A binder for this site on the probable GTP-binding protein EngB, from an unclassified Hydrogenobaculum, faced a surface of mixed chemistry. Aromatic and aliphatic side chains lay among basic ones on one helix and acidic ones on another, and water had to be displaced without stranding charges.

Target sequence: MKFKGSYVKDFPEDKPYILLTGRSNVGKSSLINAIANTKIARVSKDPGLTATLNFYIESDIYIVDTPGYGYAKRSKEERNKWAKIINDFIEYYNENIICVFALIDSVVGPTELDAILIDYLDSKSLNTILVLTKIDKATQKELSNTLNSLKAFGKDIIQTSSKDGIGIKQLKAIIKELSHVKKR

Starting minibinder, 70 residues: SIEEIFERHAKRFGLDVDIEELKKMPPEEVEDYLERGFEESSSSSDDDDDEDYEDIIELLLIFVFGLRSS

All structures and changes in binding described here were computed, not measured. Each variant was made from the working design, the best so far, and replaced it only if predicted to bind better. Substituted residues are always the binder's, and the partners they touched are the target's.

## Position 12

The first variant had lysine in place of Arg12, which formed a salt bridge from helix 1 to target Glu112. Of the two designs, neither was predicted to be the better binder. Lysine kept the bridge, suggesting that either cation served, and arginine stayed.

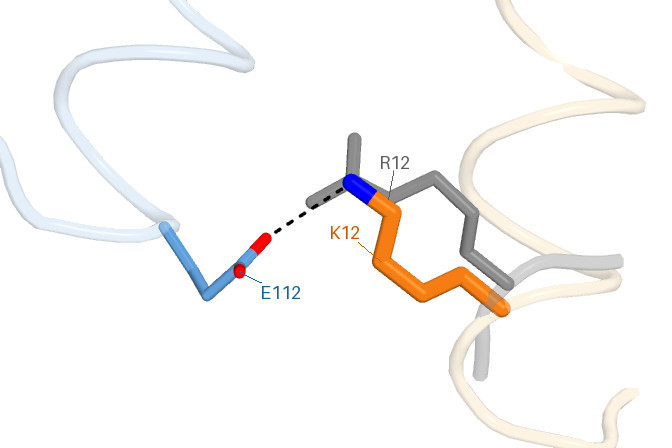
Lysine in place of Arg12 beside Glu112, with the old side chain gray, the new one orange and the target blue. Throughout, dashed lines are the polar contacts of just the one model drawn; the text follows the consensus of the predictions, so the two can differ.

## Positions 5 and 49

Valine went in place of both Ile5, which touched Asp119 and Ser123, and Asp49, a loop residue with no lasting contact. Predicted binding was better than the working design's, and both were carried forward. Val5 kept only Asp119, Val49 found no partner, and binder Ile2 reached Tyr120. These contacts did not clearly explain the gain.

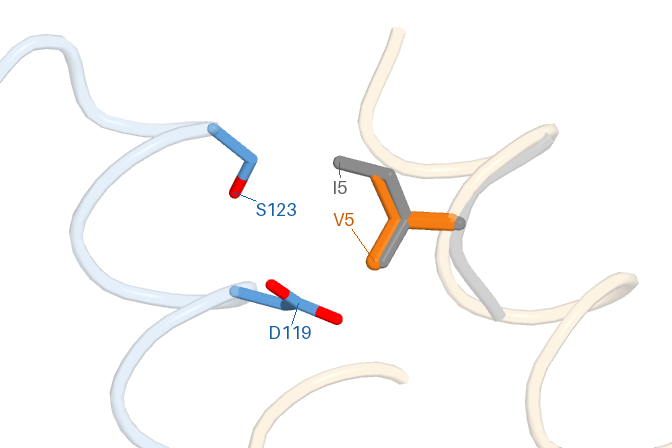
Valine in place of Ile5, with target Asp119 and Ser123.

## Positions 31, 55 and 58

Aspartate stood in place of Glu31 on helix 3, which touched Lys76, Arg79 and Asn80. On helix 4, glutamate replaced Asp55, next to Gly70 and Leu113, and glutamine replaced Glu58, which paired with Arg74 and hydrogen-bonded to the Gly70 backbone. Modelled binding was probably indistinguishable from the working design's. Asp31 retained a salt bridge to Arg79, and Glu55 the same neighbours. Gln58 lost both polar bonds but still lay against Arg79 and Trp82, so its shape may have mattered more than its charge.

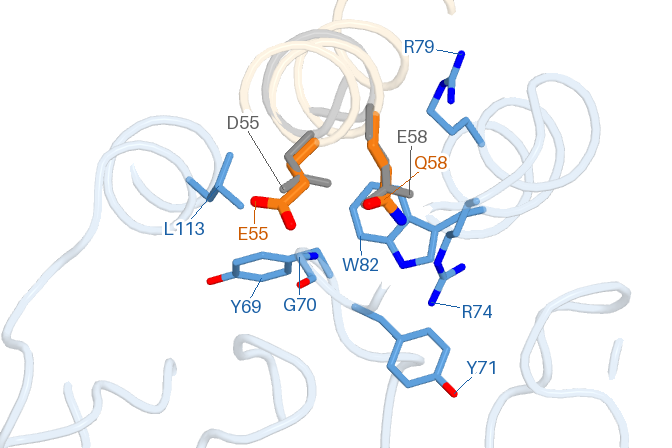
Glutamine in place of Glu58 and glutamate in place of Asp55, with target Gly70, Arg74 and Leu113.

## Positions 35, 61 and 65

Serine went in place of Glu35, which grazed Lys76. Tyrosine replaced Leu61, against Arg79 and Asn80, and alanine replaced Phe65, over Ala83, Lys84 and Asn87. Together they greatly weakened predicted binding. No reliable complex emerged, so lost cover at position 65 was only one possible cause.

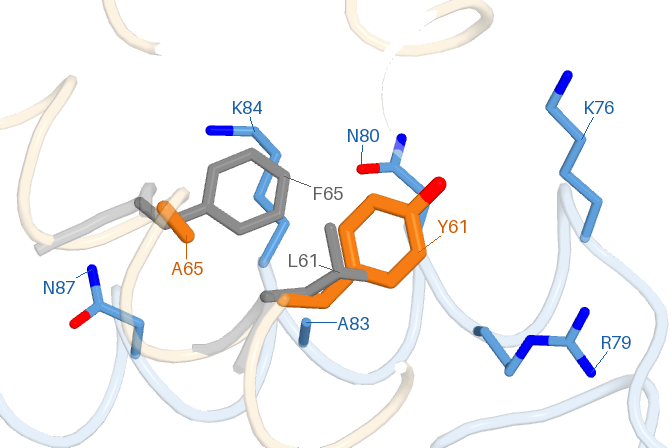
Tyrosine in place of Leu61 and alanine in place of Phe65, with target Arg79, Ala83 and Asn87.

## Positions 54, 62 and 63

This variant had aspartate in place of Glu54, beside Arg79; tryptophan in place of Ile62, among Trp82, Ile86 and Tyr120; and lysine in place of Phe63, against Ile116 and Tyr120. Set against the working design, it was a far weaker predicted binder. It could not be placed confidently, but crowding or a charge on nonpolar surface could have been responsible.

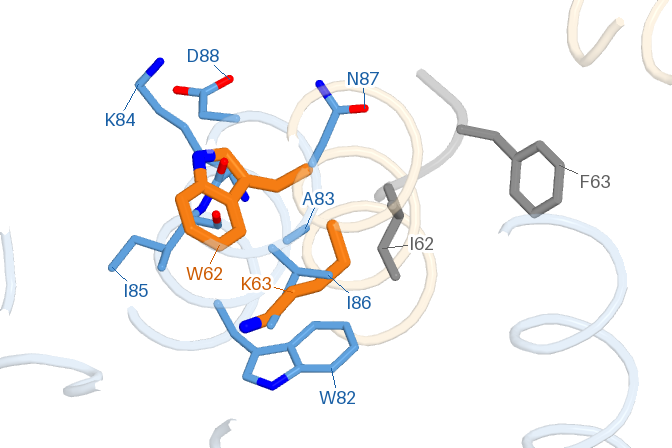
Tryptophan in place of Ile62 and lysine in place of Phe63, laid onto the earlier pose near target Trp82, Ile86 and Asn87.

## Positions 35, 55 and 61

Tryptophan went in place of both Glu35, near Lys76, and Leu61, against Arg79 and Asn80, while asparagine replaced Asp55, beside Gly70 and Leu113. Of the two, the working design was the better predicted binder. Asn55 kept its neighbours, Trp35 had no stable partner, and Trp61 exchanged Arg79 for Ala83. Removing two acids near a basic surface may have contributed.

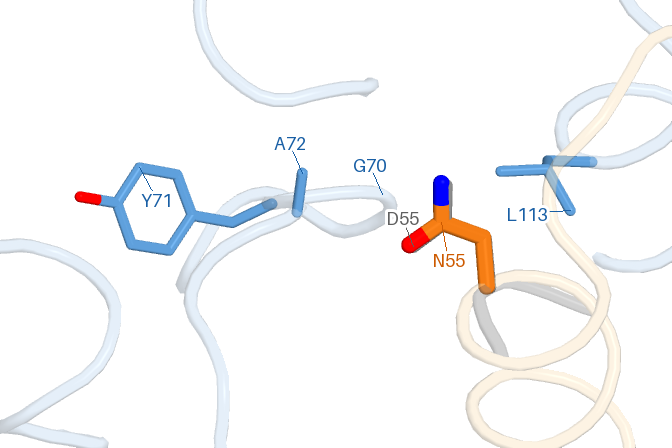
Asparagine in place of Asp55, with target Gly70 and Leu113.

## Position 63

Methionine stood in place of Phe63, which rested on Ile116 and Tyr120. Computed binding was on par with the working design's. Met63 touched only Tyr120, suggesting that an aromatic ring was dispensable here.

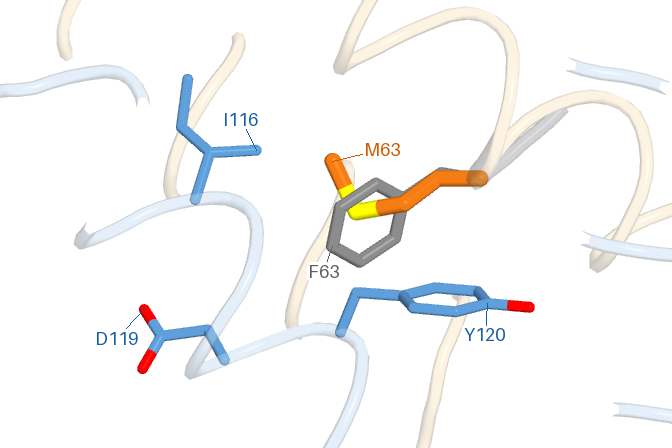
Methionine in place of Phe63, with target Ile116 and Tyr120.

## Positions 31, 55 and 61

Arginine went in place of Glu31, a salt-bridge partner of Arg79. Threonine replaced Asp55, beside Gly70, and isoleucine replaced Leu61, against Arg79. The prediction was for much looser binding, and the arrangement of the complex was uncertain. Repulsion from Lys76 and Arg79 was plausible, as was the cost of two β-branched residues in a helix.

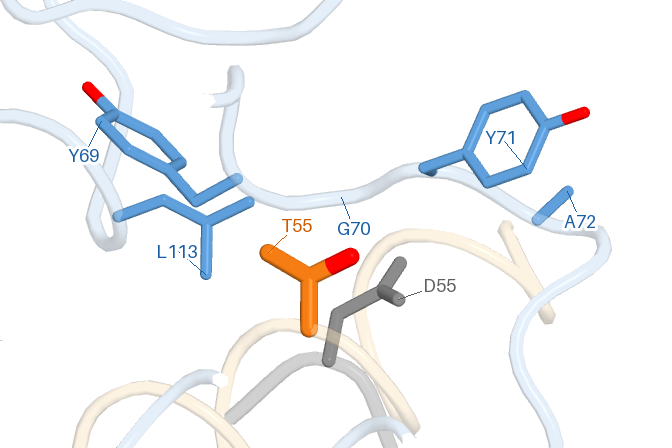
Threonine in place of Asp55, with target Gly70 and Leu113.

## Positions 58 and 62

Tyrosine stood in place of Glu58, the partner of Arg74, and glutamine in place of Ile62, which met Trp82, Ile86 and Tyr120. The pair sharply weakened modelled binding. Without a dependable structure, a bulky ring at 58 and a buried amide at 62 both remained suspects.

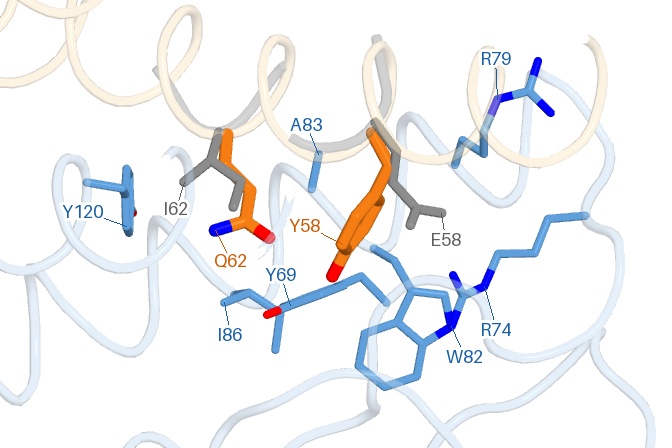
Tyrosine in place of Glu58 and glutamine in place of Ile62, with target Arg74, Trp82 and Ile86.

## Position 61

Lysine went in place of Leu61, which lay against Arg79 and Asn80. Set against the working design, the variant was predicted to be an equivalent binder. Lys61 only brushed the target, while binder Phe65 gained Asn80, so close packing at 61 appeared unnecessary.

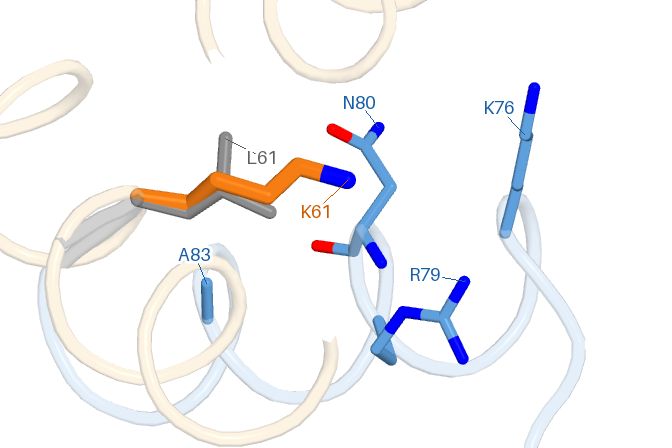
Lysine in place of Leu61, with target Lys76, Arg79, Asn80 and Ala83.

## Positions 59, 62 and 69

Methionine stood in place of Leu59, which nestled among Tyr69, Trp82, Leu113, Ile116 and Leu117. Tryptophan replaced Ile62, also against Trp82, and alanine replaced Ser69, which hydrogen-bonded to Glu91. Of the two, the working design was by far the better predicted binder. Met59 lost Trp82, Trp62 traded Asn87 for Leu117, and Ala69 touched Glu91 without bonding. A poorer hydrophobic fit seemed likely, though no substitution was isolated.

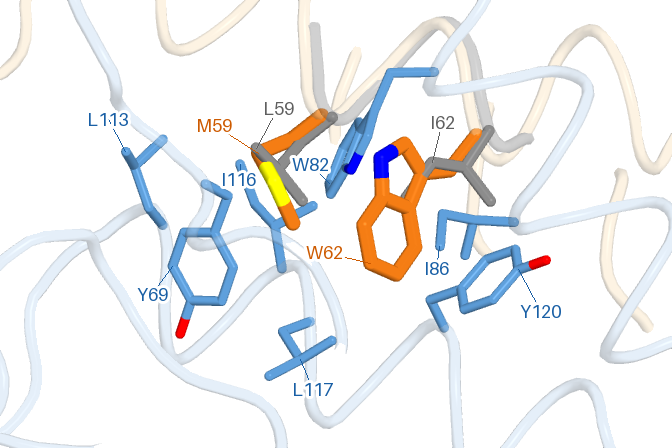
Tryptophan in place of Ile62 and methionine in place of Leu59, with target Trp82, Leu117 and Tyr120.

## Position 9

Tryptophan went in place of His9, which touched Ile116 from helix 1 and hydrogen-bonded to Asp119. Predicted binding was better than the working design's, and the substitution was kept. Trp9 preserved those contacts and added Ala115, probably because an indole covers more surface while still offering an NH donor.

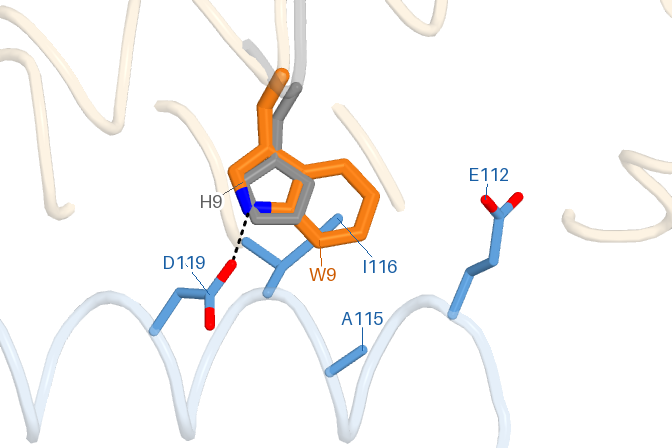
Tryptophan in place of His9, with target Ala115, Ile116 and Asp119.

## Positions 13, 58 and 63

Arginine stood in place of Phe13, against Glu112 and Ile116. Aspartate replaced Glu58, bonded to Gly70 and Arg74, and tryptophan replaced Phe63, against Ile116 and Tyr120. The variant was expected to bind far more loosely than the working design. Its placement was unresolved; the shorter acid may have fallen short of its partners, or packing around Ile116 may have suffered.

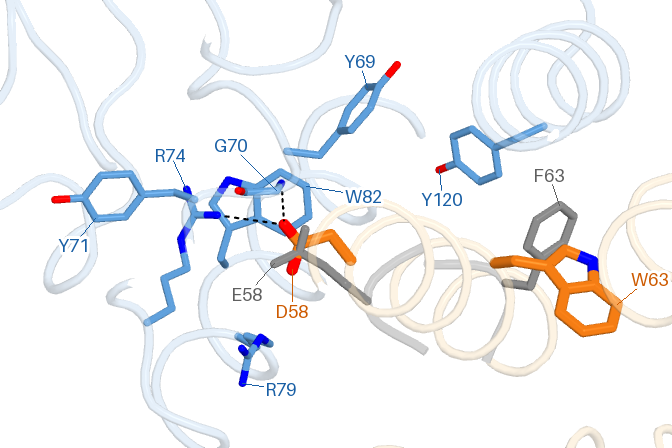
Aspartate in place of Glu58 and tryptophan in place of Phe63, with target Gly70, Arg74 and Tyr120.

## Positions 8, 31 and 65

Phenylalanine went in place of Arg8, paired with Asp119; aspartate in place of Glu31, paired with Arg79; and tyrosine in place of Phe65, over Ala83, Lys84 and Asn87. They left predicted binding essentially unchanged. Phe8 lost contact, Asp31 held its bridge, and Tyr65 added a hydrogen bond to Asn80, so gain and loss may have cancelled.

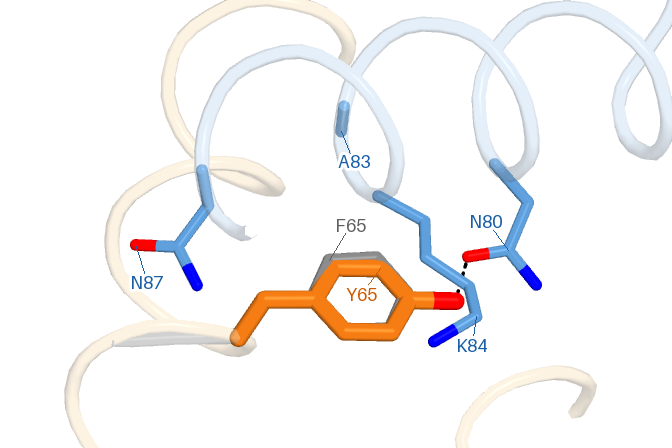
Tyrosine in place of Phe65, with target Asn80, Ala83, Lys84 and Asn87.

## Positions 28, 51 and 59

Serine stood in place of Glu28, which skimmed Lys76. Tryptophan replaced loop residue Glu51, beside Leu113, and threonine replaced Leu59, within the hydrophobic cluster around Trp82. Against the working design, this was a much weaker predicted binder. Ser28 lost touch and Trp51 added Thr111, but Thr59 reached only Ile116. Underfilling that cluster was the likeliest cause, though untested alone.

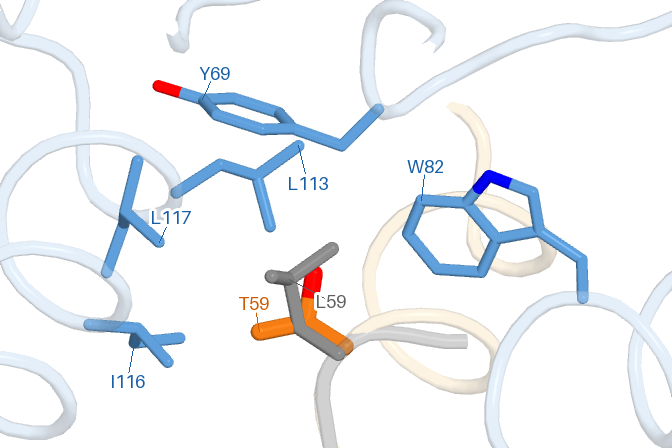
Threonine in place of Leu59, with target Tyr69, Trp82, Leu113, Ile116 and Leu117.

## Positions 62, 63 and 65

Leucine went in place of both Ile62 and Phe63, which shared Tyr120, and arginine in place of Phe65, over Ala83, Lys84 and Asn87. Of the two designs, the variant was the better predicted binder, and it was kept. The leucines retained most of the earlier contacts. Arg65 covered the same residues and hydrogen-bonded to Asn80 and, through backbone, to Asn87, while binder Ser69 also bonded to Asn87. These bonds may have outweighed the nearby like charge of target Lys84, but credit belonged to the substitutions jointly.

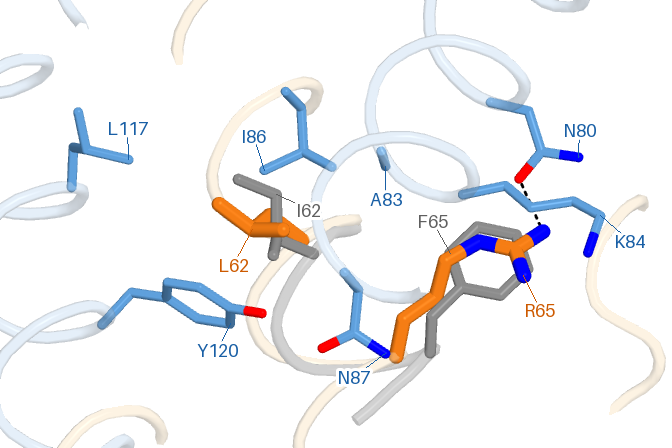
Leucine in place of Ile62 and arginine in place of Phe65, with target Asn80, Lys84, Asn87 and Tyr120.

## What the predictions favored

That variant was the best overall, predicted to bind far better than the start. It carried Val5, Trp9, Val49, Leu62, Leu63 and Arg65.

Final sequence: SIEEVFERWAKRFGLDVDIEELKKMPPEEVEDYLERGFEESSSSSDDDVDEDYEDIIELLLLLVRGLRSS

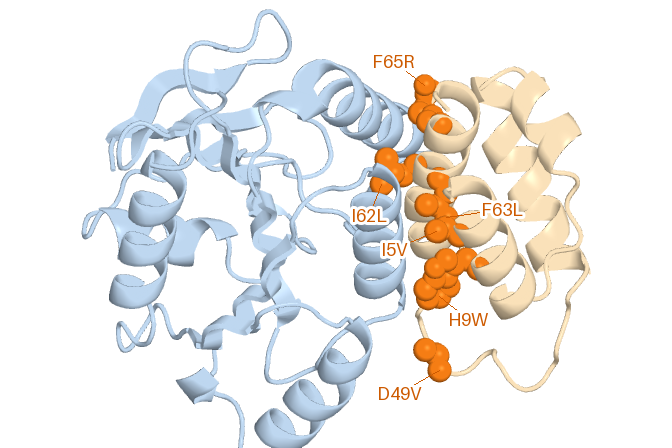
The final complex, with the target pale blue, the binder pale orange and side chains that differ from the start as orange spheres.

The predictions favored medium-sized hydrophobic side chains at binder positions 59, 62 and 63, against the target cluster around Trp82, Ile116 and Tyr120. On helix 1 they favored tryptophan at 9, with Phe13 beside it and cations facing target Glu112 and Asp119. Binder acids at 31, 32, 35 and 58 complemented the basic flank, although glutamine was tolerated at 58, and position 65 suited a large side chain able to pack and hydrogen-bond.

The choices to avoid, all inferred from combined substitutions, were a small polar residue at 59, tryptophan or glutamine at 62, tyrosine or aspartate at 58, alanine at 65, and positive charge at 13, 31 or 63.